# Shaping a minibinder against an AsnC family regulator

A tyrosine on a β-strand sits in the middle of this binding site, flanked by leucines and a helix bearing acidic side chains. The target is an AsnC family transcriptional regulator from an unclassified Lachnoclostridium, possibly just one domain of it. All structures and binding effects described here are computed, not measured.

Target sequence: MDCIDLSILKCLKENSRQTASMISQTINLSVSAVIERIRKLEARGLIQQYTVVLDEKQLGNDLTVFVSVRLENPRFGEEFAKEASAHVNISECYYIAGDVDYLLKIVTDSSRSLELIHDDINGMAGVSWTKTLYVLSTIKNDVSILPEEIA

Starting binder, 63 residues: MIISVDSFSDVIKMYRYWRRNPEMSKASFIAILRFIRKQFAREPDGEEYVRDVDRLLRALERD

Computed backbone of the complex, before any changes:
Amino acid sequence: MDCIDLSILKCLKENSRQTASMISQTINLSVSAVIERIRKLEARGLIQQYTVVLDEKQLGNDLTVFVSVRLENPRFGEEFAKEASAHVNISECYYIAGDVDYLLKIVTDSSRSLELIHDDINGMAGVSWTKTLYVLSTIKNDVSILPEEIA
Amino acid sequence: MIISVDSFSDVIKMYRYWRRNPEMSKASFIAILRFIRKQFAREPDGEEYVRDVDRLLRALERD
């Protein structure tokens, strides 16, 4: 990845609906060169996907919690991860080092019972202990971090 | 702010933060308090905390 690729990625991070024409004008490169570089970034998997980031409040998803999970035995890890991946209200699942095994991010609406989701998690394979952390505000949730400059 | 809740003093910290930073709707805050109330009710020594949460819920629902 060179400085030109980084400049293209900065444009896309700010607004991925920018056209190759708009990006070409910003970075002073031909449209065809921008298109080719983007295709290469996609082909090598540096650009993993295009998606949308939505306002959770307008969707009615006002409640965010984190749940720390301990499994009684590591052998349950594969089945637990499968169940967690399939749960619609679990937006993030991390295998972590330390006294607990997984950290889950739960997002739900104000009409949906945290109790039902909590019960679902406690019923997953191998879960022996959970602890809930309540999110009262989200200060920053940046999707991708770009390097500053290539020296 | 992210917080775990072991006693009513933690609920008061949540309430004070929410009052100053009302990013979360009142309905959503009430939903969290009701969930916490149920967790306290399952604990052997949680009855006093349940009564304290109920007082707070009544005050919030009145407004």

The binder's first strand pairs with the target strand carrying that tyrosine, Y134. Its first helix covers target L136, and its second runs from target D62 and L63 to E115 and H118.

Each variant is built on and compared with the incumbent, the best design so far. Changes always refer to binder residues and carry forward only when a variant becomes the incumbent.

## 1. V5T

This variant is predicted to bind worse. Binder V5, in the loop after the first strand, rests against target Y134, whereas the threonine version cannot be placed reliably on the target. Threonine swaps a methyl for a hydroxyl, which may suit the aromatic ring less well.

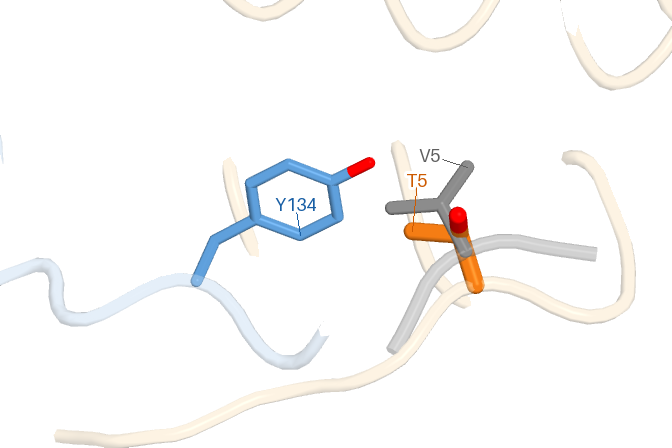
V5T beside target Y134, with the old side chain gray, the new one orange and target residues blue. Only one of the repeated predictions is pictured each time, with dashes for its possible hydrogen bonds; the discussion ignores those that don't recur across predictions.

## 2. Y17I+F35M+I36V+K38R

Together these changes are predicted to be tolerated, with no clear gain. In the first helix, I17 keeps target L136 but loses the tyrosine's hydrogen bond to S137. In the second, M35 and V36 retain their predecessors' partners, while R38 moves the salt bridge from target E115 to D119. Similar chemistry may explain the tie, and the starting design stays.

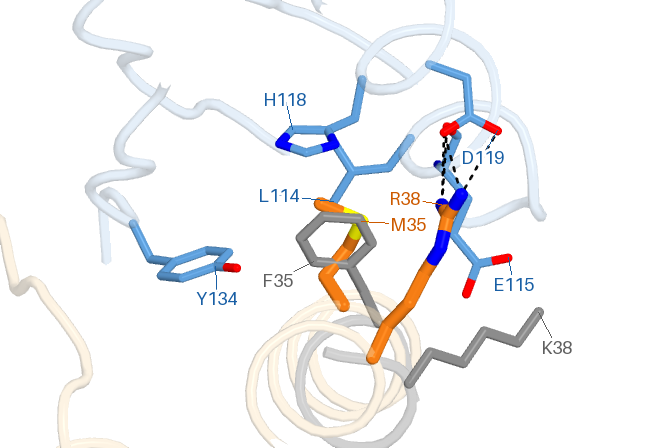
F35M and K38R with target L114, E115, H118, D119 and Y134.

## 3. M14L

The change is computed to be unfavorable. From the first helix, M14 reaches target Y134 and L136; with leucine, no dependable binding arrangement emerges. Both are hydrophobic, so the flexible, unbranched shape of methionine may be what matters.

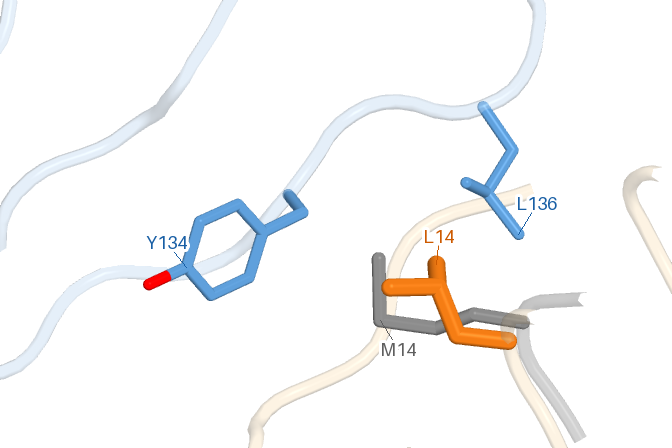
M14L next to target Y134 and L136.

## 4. Q39L

Leucine is expected to enhance affinity. Q39, in the second helix, only grazes target H118, while L39 settles against it. A nonpolar side chain plausibly covers the histidine ring better than an amide does. Binder A31 also gains contact with target L63, and the binder backbone gains a hydrogen bond to target S111. This variant becomes the incumbent.

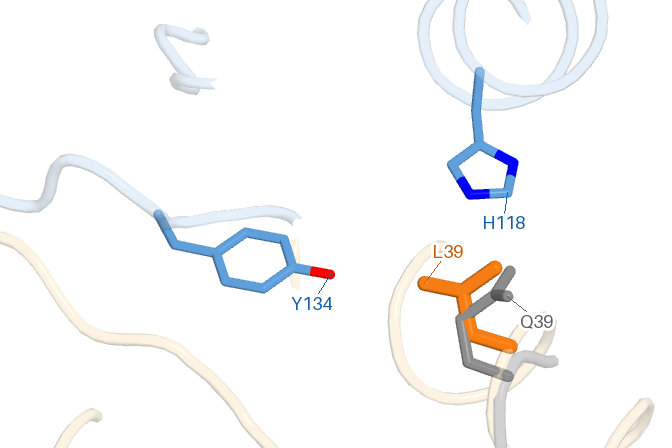
Q39L near target H118 and Y134.

## 5. D6S+M14I+S28N+A31F

This combination is predicted to bind far worse. In the incumbent, D6 forms a salt bridge with target K131, M14 meets Y134 and L136, S28 hydrogen-bonds to D62, and A31 lies against L63. The variant has no trustworthy placement. Lost charge, branching at position 14 or crowding by phenylalanine could each contribute.

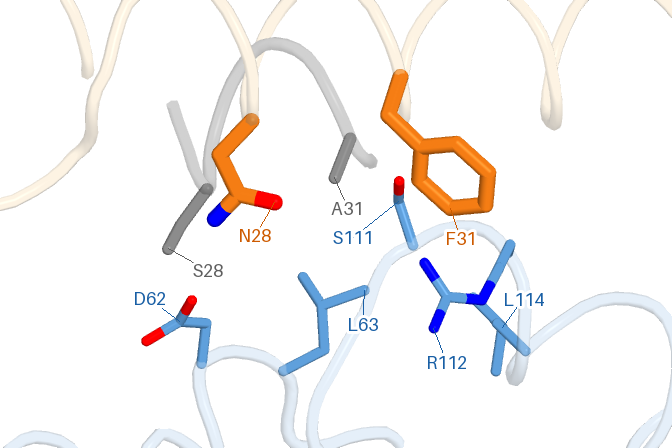
A31F and S28N with target D62, L63, S111, R112 and L114.

## 6. K38V

Valine is predicted to be advantageous. K38, in the second helix, both touches target E115 and forms a salt bridge with it; V38 keeps only the touch. The contacts do not explain the gain, though exposed salt bridges often contribute little because water competes for both charges. K38V joins the incumbent.

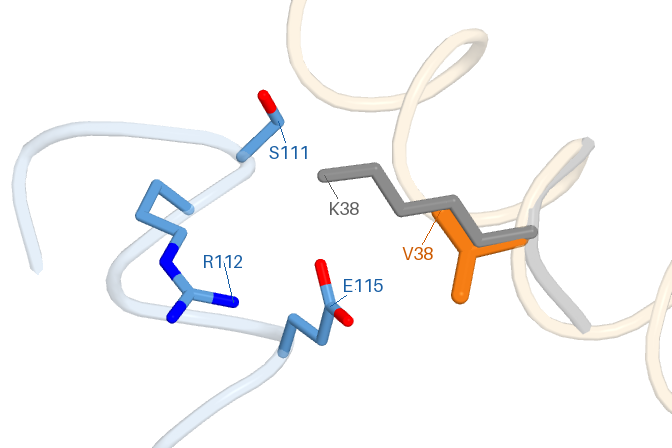
K38V near target S111, R112 and E115.

## 7. S4A+S28K+I32Y+Y49D

The variant is predicted to bind better and becomes the incumbent. In the second helix, I32 touches target L63 and Y134. Y32 adds L114, V135 and L136, and hydrogen-bonds to the backbone of T64 and V135. Tyrosine suits a hydrophobic patch bordered by backbone polar groups, since it offers both a ring and a hydroxyl.

K28 replaces serine's hydrogen bond to target D62 with one to that residue's backbone, and also lies along L63. A4 loosens the contact with target K131, and position 49 stays off the interface. Y32 is a plausible source of the gain, but no variant isolates it.

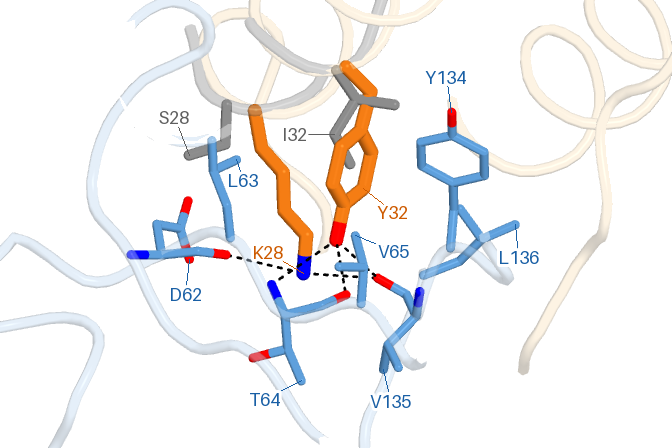
I32Y and S28K among target D62, L63, T64, V65, Y134, V135 and L136.

## 8. A4Q+F35S+L39Y+R42N

These changes are predicted to be severely damaging, and the complex becomes uncertain. Serine removes the F35 ring that spans target L114, E115, H118 and Y134. Asparagine removes the charge with which R42 pairs to E115 and D119. Positions 4 and 39 also grow, so the cause cannot be pinned to one change.

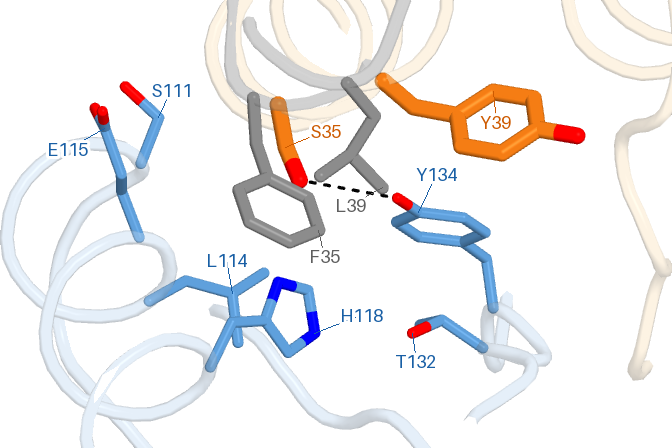
F35S and L39Y with target S111, L114, E115, H118, T132 and Y134.

## 9. A27R

Arginine is predicted to be harmless but no real help, so the incumbent stays. A27, in the second helix, has no lasting target contact. R27 forms a salt bridge with target D62 and a hydrogen bond to the D109 backbone, but binder K28 stops resting against D62. The gains and the loss may cancel.

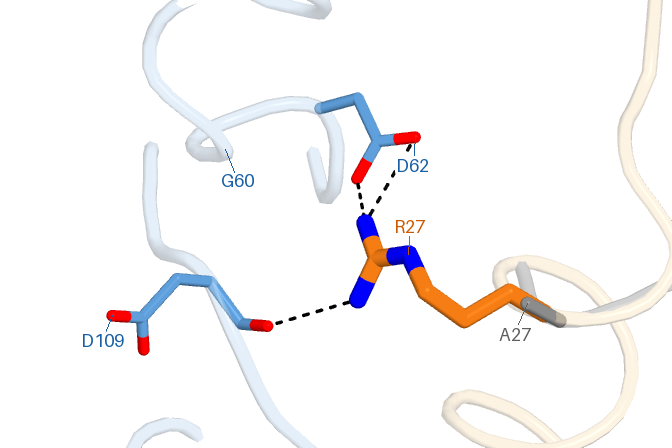
A27R near target G60, D62 and D109.

## 10. G46A

Predicted binding is essentially unchanged, and the change is not kept. Alanine generally suits helices better than glycine, but neither engages the target from this position in the third helix.

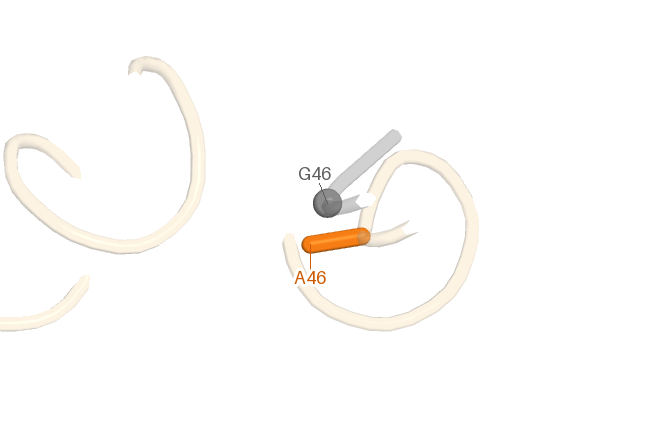
G46A, with no target residue close enough to draw.

## 11. M24F+K28L+A31V+R42I

This set is expected to reduce affinity sharply. F24 keeps the methionine's contact with target L136, and V31 adds S110 and S111 to L63. However, L28 loses the hydrogen bond to the D62 backbone, I42 loses the salt bridges to E115 and D119, and binder Y32 parts from target L114. The added hydrophobic bulk apparently cannot offset these losses.

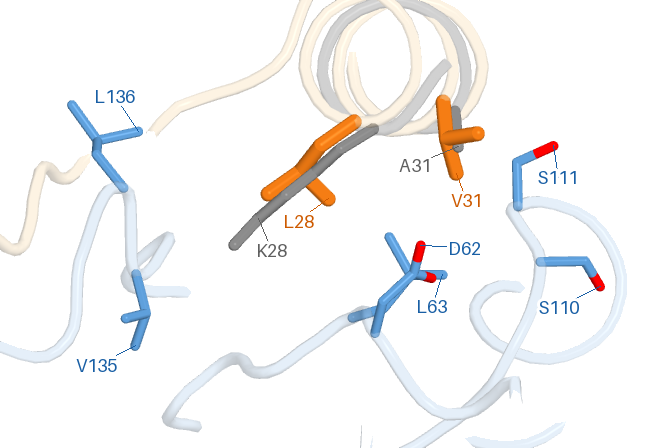
K28L and A31V with target D62, L63, S110, S111, V135 and L136.

## 12. A4W+M14I+Y17H+K28R

The combination is computed to be strongly unfavorable. Some contacts grow: W4 lies against target K131, T132 and L133, and R28 adds hydrogen bonds to the V135 and L136 backbone. Yet R28 leaves L63, I14 loses Y134, and H17 loses the hydrogen bond to S137. Binder M24 and Y32 also lose target L136 and L114, respectively. Thinner packing at the center may outweigh the additions.

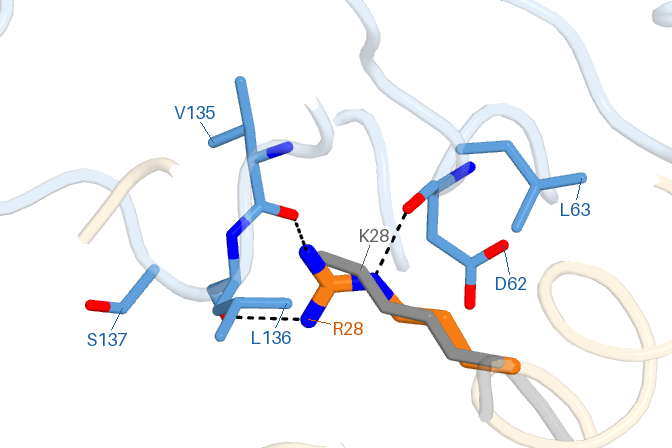
K28R beside target D62, L63, V135, L136 and S137.

## 13. A4V+V5A+Y17F+Y32Q

Much worse binding is predicted, with no credible bound arrangement. Position 4 grows, A5 offers target Y134 less surface, F17 lacks the hydroxyl for S137, and Q32 gives up the ring between L63, L114 and Y134. Any of these could contribute.

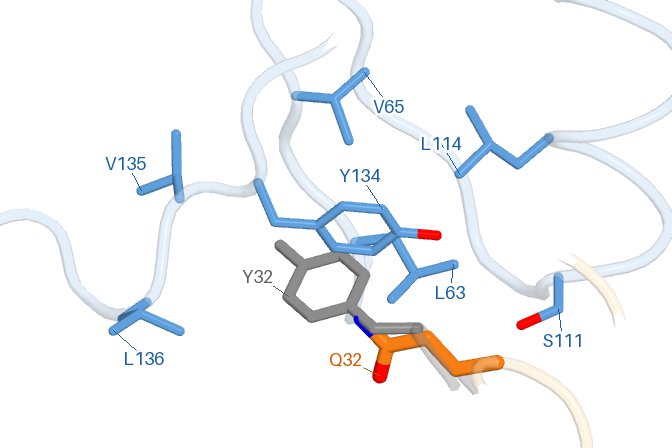
Y32Q with target L63, V65, S111, L114, Y134, V135 and L136.

## 14. I3S+K28V+I36M+R42H

These changes are predicted to be very harmful, leaving the binder's position unresolved. I3 pairs through its backbone with target Y134 and touches L136; serine could keep the pairing but offers little hydrophobic surface. V28 and H42 shorten side chains that reach target D62 and the E115/D119 pair, while M36 alters a contact with Y134. Their separate effects are unknown.

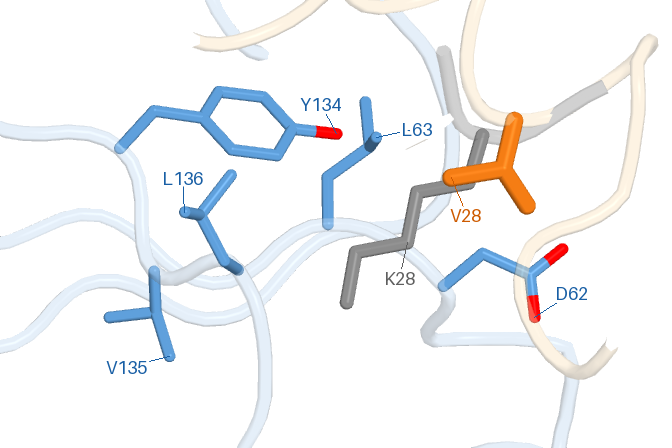
K28V near target D62, L63, Y134, V135 and L136.

## 15. L60I

The swap is computed to be neutral and is not carried forward. Neither side chain, late in the third helix, makes a lasting contact with the target.

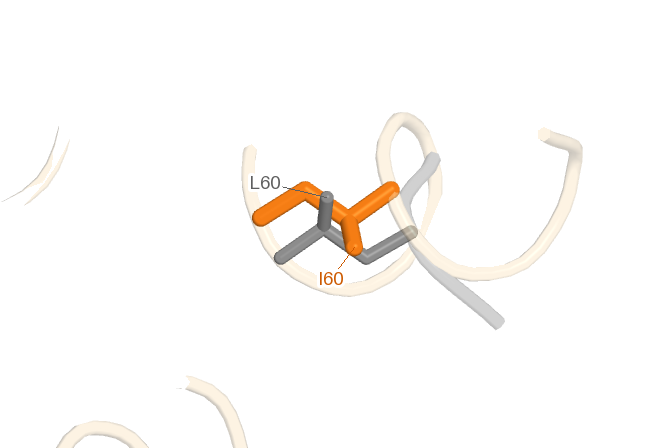
L60I, with no target residue near enough to show.

## 16. I2L+K28R+A31T+Y32Q

This variant is predicted to bind far worse and yields no reliable complex. L2 reshapes the side chain meeting target F66, L133 and V135, while R28 and T31 alter the neighbors of L63. Q32 again removes the tyrosine ring. Both variants carrying it fare poorly, which hints at the ring's value, though each has other changes.

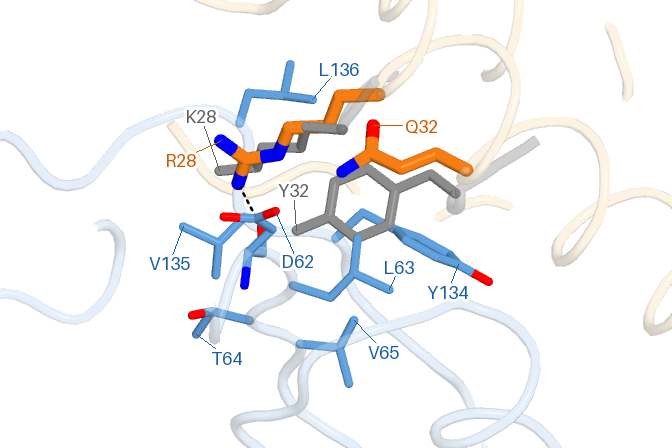
Y32Q and K28R with target D62, L63, T64, V65, Y134, V135 and L136.

## The resulting design

The best design is variant 7, carrying S4A+S28K+I32Y+K38V+Q39L+Y49D. It is predicted to bind far better than the start, with a confidently modelled interface.

Final binder: MIIAVDSFSDVIKMYRYWRRNPEMSKAKFIAYLRFIRVLFAREPDGEEDVRDVDRLLRALERD

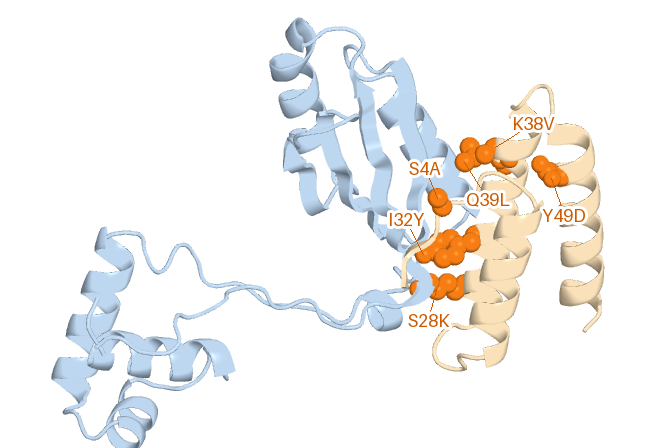
The final complex, with the target pale blue, the binder pale orange and side chains that differ from the start as orange spheres.

## What this target wants

The predictions favor a binder that pairs its first strand with target Y134 to S137 and surrounds Y134 and L136 with hydrophobic side chains. Single changes support valine over threonine at binder position 5, methionine over leucine at 14, leucine over glutamine at 39, and valine over lysine at 38.

Grouped changes give weaker evidence for tyrosine at 32, a large hydrophobic residue at 35 and a small one at 31. They also favor lysine at 28, facing target D62, and arginine at 42, facing E115 and D119.

The predictions argue against shrinking the central side chains or trading those two basic residues together for hydrophobic ones. An extra salt bridge at 27 and conservative changes in the third helix bring no expected gain.